Design review: a minibinder for an HTH LytTR-type domain-containing protein from Lactobacillales

Target: MKVNFEQDDELSNDEVIINLRANSLSGDVLKLLQQLENWNEQLDMIPITTEDRTVMVQTSEILAIEVYGSELTIHTITKDYVSKGQLKTILERLNNNDFIQVAKSTVININQLDSLEAAFSGNMTAIMTNQLKISVSRKYLPELRRQLRM

Starting binder: DISAKLNNGGLSYDEVIEEALEIIEELLEKGNLEKAEPYLVKAYVFFRKNRKKFGKNAKKYEKKLERLNRRFERLEEEQKQ

Here is the predicted structure of the unmutated complex.
């Protein structure tokens, strides 16, 4: 099997095209196609550019994303990453309905939500799987409610 | 608080969700949507997280949650008029 890399400036930074050329659709080719499909499912990752380097973060490990000015704090199960950018841009890259806005500058991963506690002011506190606490504004409860029904 | 009751009293998962459903129903009867919505959300979170622990009762609680949610939505629409 020969593997070649070809740079294509017309593709976006996140796109890869894989061309398989073979004489026939043999059993070995079918196994390779299945492995690529499984790999694509397991490569649900996004690049996070910190001050020092670019880190590939698996989206399922992201708990919450908070924004202050032009800085994003990406909370994961193991550690936090700080990146420059806009919340809208990272949400478009995630392309994942499991990330729900819970405040003006905060989104959470609903699949990492462990519990919800009442705050005295009528706001709520989301407790994430690693015990991270995220404030949930009353304005965003309707959207959170809709997403939990799914 | 739901988490405290599970940890302190040895309440079953069923007993916790049933108490939450009763609280939501009472708040809806009083028309107190502001307090009812957080409890409805808490109940959905608890149910989603622990669905497998309800066994055969999971479908029953899911239907009760959906009924209360529909009632909430009807009341919410009425108060906007």
């Amino acid at each position: 099997m020969k593997v070649n890399f070809e740079q294509d400036d017309e593709l976006s930074n996140d796109e890869v095209i894989i061309n398989l050329r073979a004489n026939s659709l043999s059993g070995d080719v079918l196994k390779l196609l299945q492995q690529l499909e499984n790999w694509n499912e397991q490569l649900d990752m996004i690049p996070i550019t910190t001050e020092d380097r670019t880190v590939m973060v698996q989206t399922s490990e992201i708990l919450a994303i908070e924004v202050y000015g032009s800085e994003l704090t990406i909370h994961t199960i193991t550690k936090d990453y700080v990146s420059k950018g806009q919340l809208k841009t990272i949400l478009e890259r995630l392309n994942n309905n499991d990330f729900i806005q819970v405040a003006k500058s905060t989104v959470i991963n609903i699949n990492q939500l462990d519990s919800l506690e009442a705050a005295f002011s009528g706001n709520m506190t989301a407790i994430m799987t690693n015990q991270l606490k995220i404030s949930v504004s009353r304005k965003y409860l309707p959207e959170l409610r809709r997403q939990l029904r799914m | 608080d739901i988490s405290a009751k599970l940890n302190n009293g040895g309440l079953s998962y069923d007993e916790v969700i049933e108490e939450a459903l009763e609280i939501i129903e009472e708040l809806l009867e009083k028309g107190n949507l502001e307090k009812a919505e957080p409890y409805l959300v808490k109940a959905y979170v608890f149910f989603r997280k622990n669905r497998k622990k309800f066994g055969k009762n999971a479908k029953k609680y899911e239907k009760k949650l959906e009924r209360l949610n529909r009632r909430f939505e009807r009341l919410e629409e009425e108060q906007k008029q």

The site combined a hydrophobic patch on the target (L113, L116, M124, L141, L144, L148) with a charged border (D114, E117, R138, R145, R149). The binder's third helix lay across the patch, and its fourth helix met R145 and R149. The binder has 81 residues, so any higher number below belongs to the target. All structures and binding effects described here came from computation, and none from experiment. Each variant was built on, and compared with, the best design so far, called the baseline.

1. Y44→M made predicted binding stronger. The tyrosine, on the third helix, had rested against L148 and R149; methionine kept both and added R145. A flexible, nonpolar chain may fit between the leucine and the arginine stems better than a rigid ring. Nearby, binder K42 gained a salt bridge to D114, while binder E34 lost its bridge to R138. This variant became the baseline.

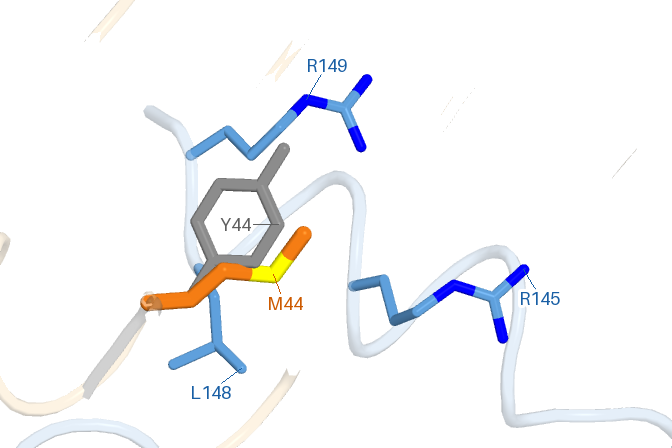
Y44→M beside target R145, L148 and R149, with the old binder laid onto the new pose; close-ups show the old side chain in gray, the new in orange and target residues in blue. In every panel, a dashed line is a polar contact in that particular model; the discussion ignores those that don't recur across predictions.

2. With R48→E + K49→I, computed binding went down. On the third helix, R48 had formed a salt bridge with D98 and hydrogen bonds to N111 and the backbone of Q147 and M150, while K49 had bonded to the L113 backbone. Glutamate merely touched M150, isoleucine lay against L113, and the pose shifted. Losing these hydrogen-bond donors probably hurt, though the two mutations were not separated. Neither was kept.

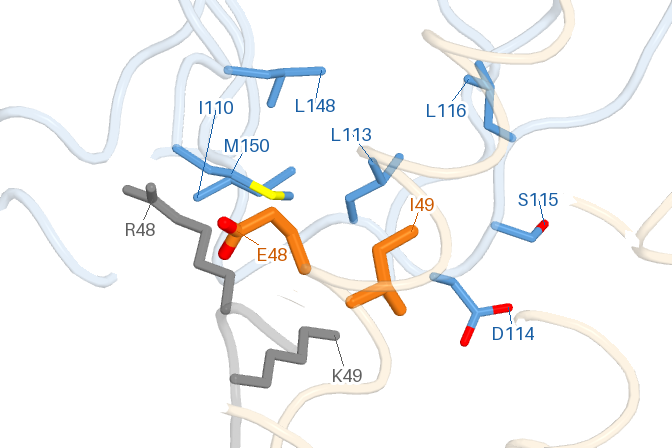
R48→E + K49→I among target I110, L113, D114, S115, L116, L148 and M150.

3. P38→Q + K42→M gave much stronger predicted binding. Glutamine kept the proline's contact with M124 and added a hydrogen bond to the G122 backbone. Methionine traded the lysine's bonds to D114 for nonpolar contact with L116 and M124. The pose shifted, bringing binder V41 against L141 and binder E37 against P142 and R145. The third helix seemingly covered the patch better, but the gain could not be divided between the mutations. Both entered the baseline.

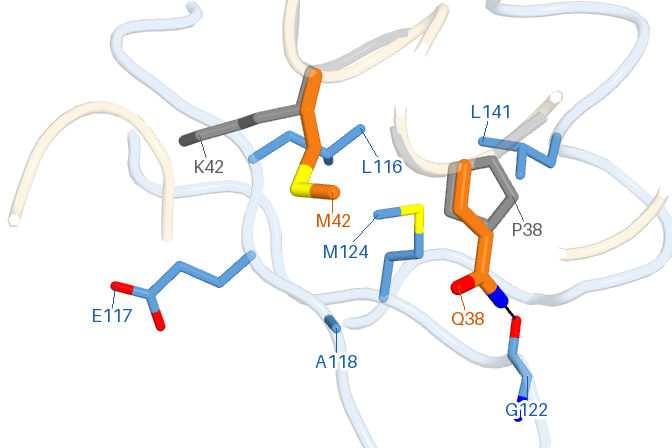
P38→Q + K42→M near target L116, G122, M124 and L141, with the old binder laid onto the new pose.

4. E62→K + N69→D left computed binding about the same. On the fourth helix, aspartate replaced the asparagine's hydrogen bond to R145 with salt bridges to R145 and R149. Lysine only grazed M150, which E62 had rested against. Exposed salt bridges compete with water, which may explain the lack of gain. The baseline stood.

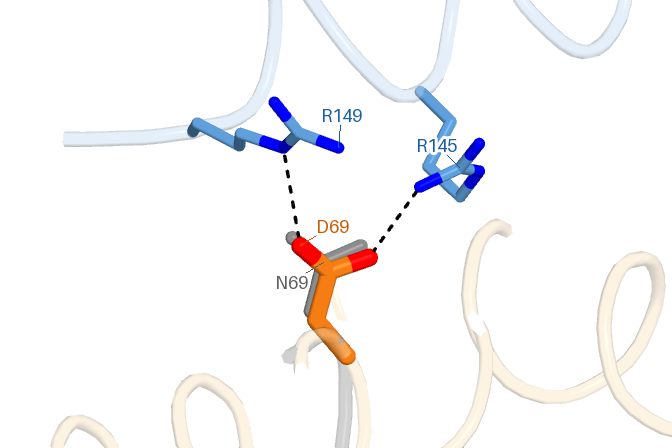
N69→D with target R145 and R149.

5. Computed binding went down sharply with M42→K + F47→L. Lysine recovered the D114 salt bridge but gave up L116 and M124, and leucine failed to hold the phenylalanine's contact with M150. Both mutations removed hydrophobic contact, so either could have driven the drop, and the salt bridge did not make up for it. Both were discarded.

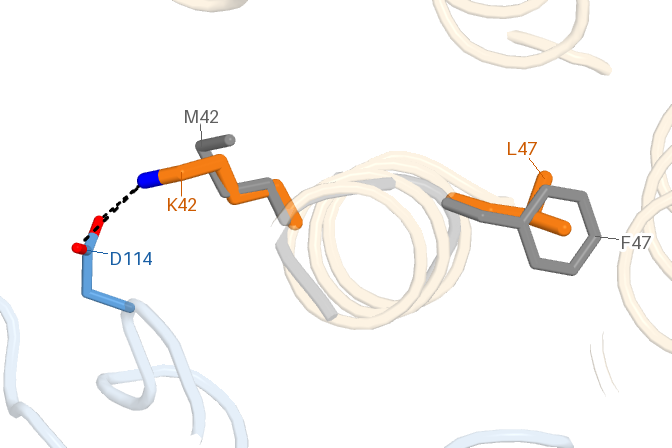
M42→K + F47→L with target D114, the old binder laid onto the new pose.

6. Predicted binding was essentially unchanged by N69→D + K80→A. Aspartate again paired with R145 and R149, while position 80, near the binder's end, had no lasting target contact as either residue. With so remote a partner, this suggested that the extra charge at 69 added little. Neither mutation was adopted.

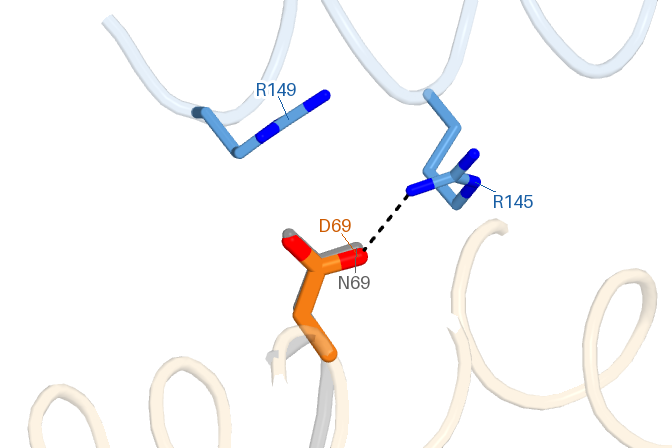
N69→D facing target R145 and R149.

7. V41→L + N69→D made no real difference to computed binding. V41 sat in the middle of the patch, against L116, L141, L144 and R145. The larger leucine exchanged L116 for M124, apparently moving the contact rather than extending it, and D69 made the same bridges as before. The baseline was retained.

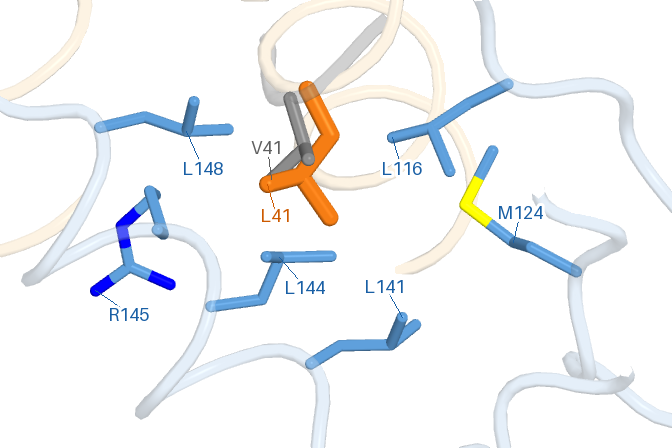
V41→L amid target L116, M124, L141, L144, R145 and L148.

8. After D1→R + K49→R, predicted binding held level. D1, at the binder's tip, had lain against the like-charged E117; arginine removed that repulsion but found no stable partner. R49 kept the lysine's salt bridge to D114, so either positive side chain seemed to serve. Neither was carried forward.

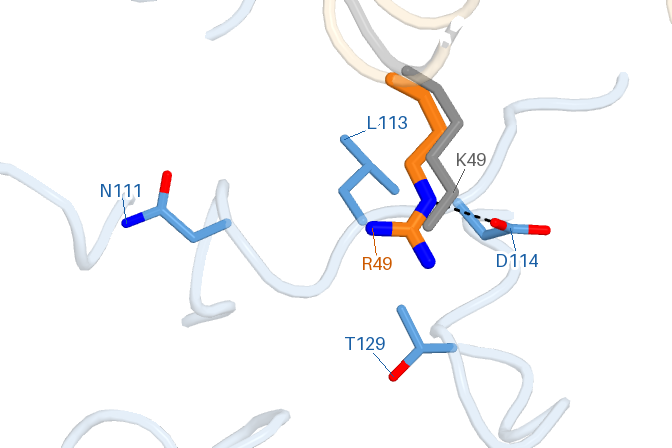
K49→R near target N111, L113, D114 and T129.

9. D1→N + E76→S also left computed binding about where it was. Asparagine lost touch with E117, and serine dropped the glutamate's faint contact with R145 at the far end of the fourth helix. Both positions appeared peripheral, and the baseline stayed.

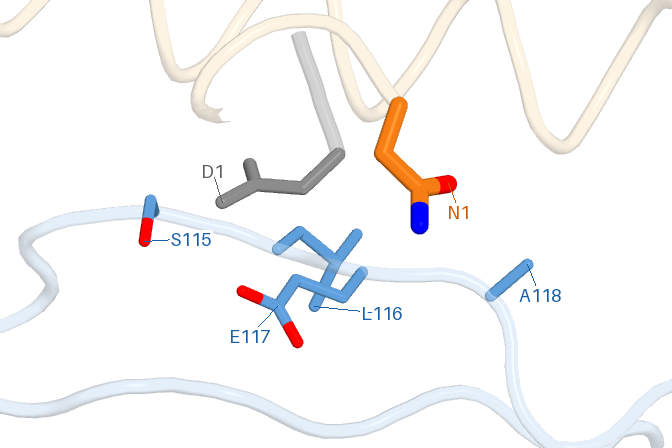
D1→N near target S115, L116, E117 and A118.

10. Predicted binding was similar with D1→E + V41→L. Glutamate did not stay in contact with the target, and leucine again swapped L116 for M124. Binder E37 slipped away from P142 and R145, so the added bulk may have cost as much as it brought. The pair was set aside.

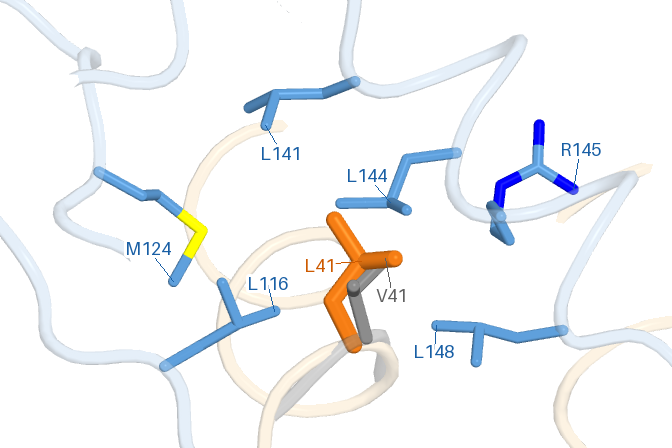
V41→L surrounded by target L116, M124, L141, L144, R145 and L148.

11. S3→A + E66→S had no clear effect on computed binding. Alanine lost the serine's marginal contact with S115 on the first helix, and the short S66 only brushed M150, where glutamate had rested. Neither contact seemed to bear much load, and neither mutation was kept.

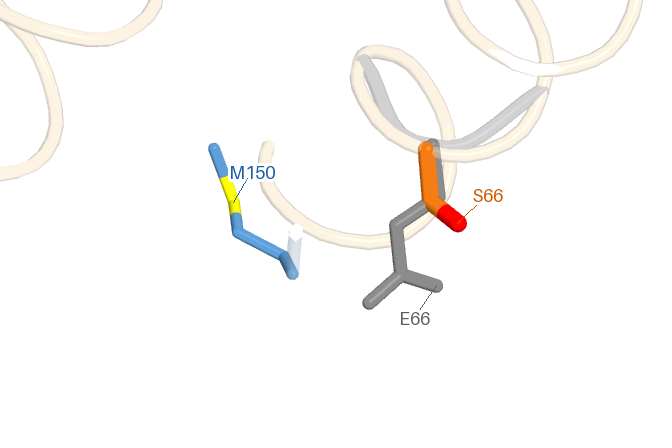
E66→S beside target M150.

12. M44→H + N69→Q made predicted binding much weaker. M44 had lain against R145 and L148, and N69 had hydrogen-bonded to R145. The variant could not be placed reliably on the target, so its contacts were unknown. A polar ring at 44 would plausibly suit L148 poorly, but the longer amide at 69 may also have contributed. Both were rejected.

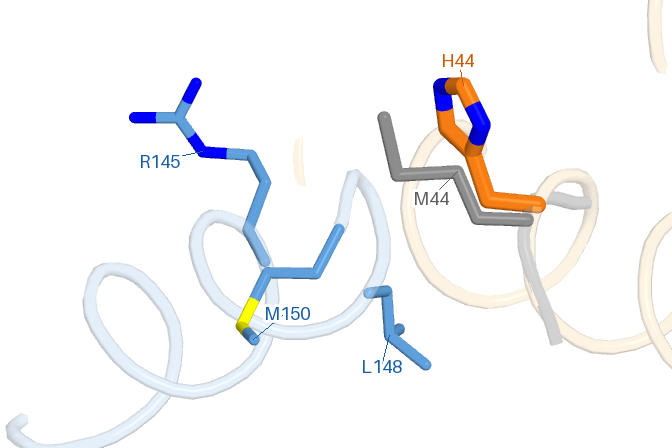
M44→H with target R145, L148 and M150.

13. F47→Y left predicted binding about equal. Tyrosine met M150 as phenylalanine had, suggesting that the ring supplied the contact and the hydroxyl added little. The baseline kept F47.

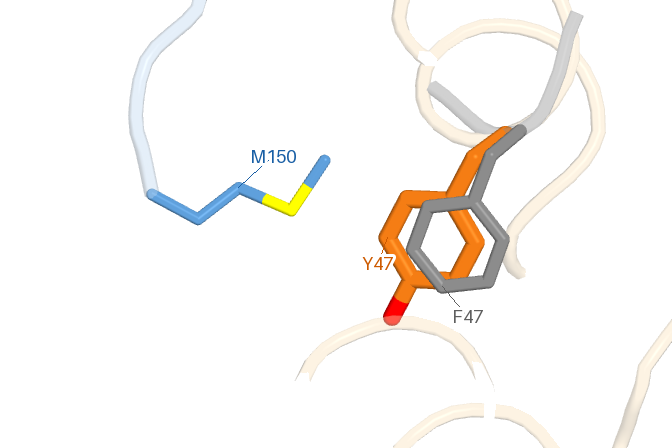
F47→Y next to target M150.

14. Computed binding went down with M42→L. Leucine touched the same L116 and M124, so the contacts did not explain the loss. Its shorter, branched chain may have fitted less closely than methionine's. M42 stayed.

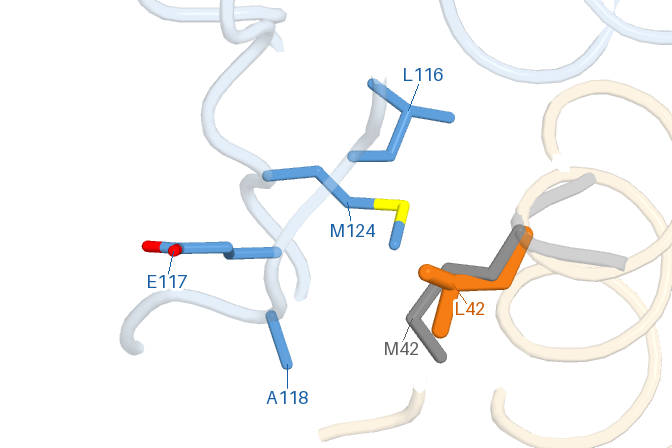
M42→L near target L116, E117, A118 and M124.

15. Predicted binding was weaker for S3→K + Q38→L. Lysine gained a salt bridge to D114. Leucine kept M124 and reached L141 but could not hydrogen-bond to the G122 backbone, and binder M42 lost contact with M124. Those losses were the likelier cause, although Q38→L was not tested alone. Both mutations were dropped.

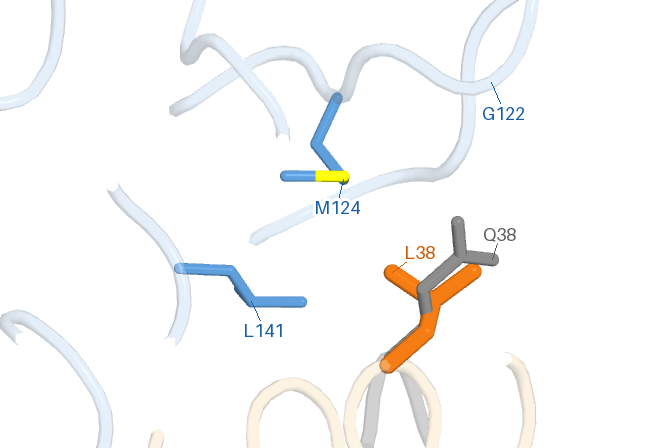
Q38→L with target G122, M124 and L141.

16. With E62→D + F72→Y, computed binding hardly moved. Aspartate left M150 for a salt bridge and a backbone hydrogen bond with R149, which binder E66 also came to bridge. Tyrosine lay against R145 as phenylalanine had. Added charge pairing on the fourth helix again brought no evident gain, and the baseline was unchanged.

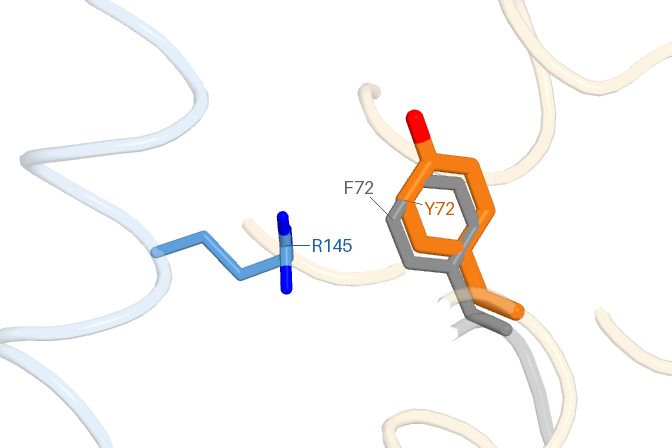
F72→Y beside target R145.

The best design was variant 3, carrying Y44→M + P38→Q + K42→M. Its modelled interface was confident, and its predicted binding was much stronger than the starting binder's.

Final binder: DISAKLNNGGLSYDEVIEEALEIIEELLEKGNLEKAEQYLVMAMVFFRKNRKKFGKNAKKYEKKLERLNRRFERLEEEQKQ

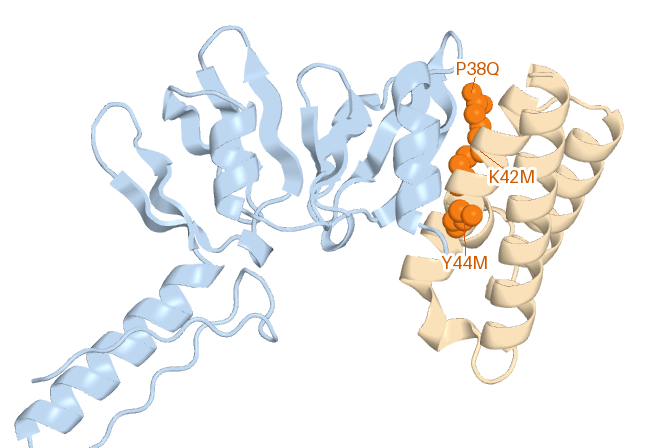
The whole final complex, with the target in pale blue, the binder in pale orange and side chains that differ from the start as orange spheres.

The predictions favored a binder whose third helix covered the hydrophobic patch with methionines at 42 (against L116 and M124) and 44 (against R145 and L148), alongside nonpolar V41 and V45. Leucine was tolerated at 41 but was poorer at 42. Around this core, the preferred designs had glutamine at 38 to reach the G122 backbone, an aromatic ring at 47 for M150, arginine at 48 for N111, and a positive side chain at 49 for D114. Binder E37, N69, F72 and E73 surrounded R145, but further salt bridges from the fourth helix, and changes at the binder's ends, gave no predicted gain. The changes to avoid, though each was seen only in a pair, were lysine at 42, histidine at 44, leucine at 38 or 47, glutamine at 69, and loss of the positive charges at 48 and 49.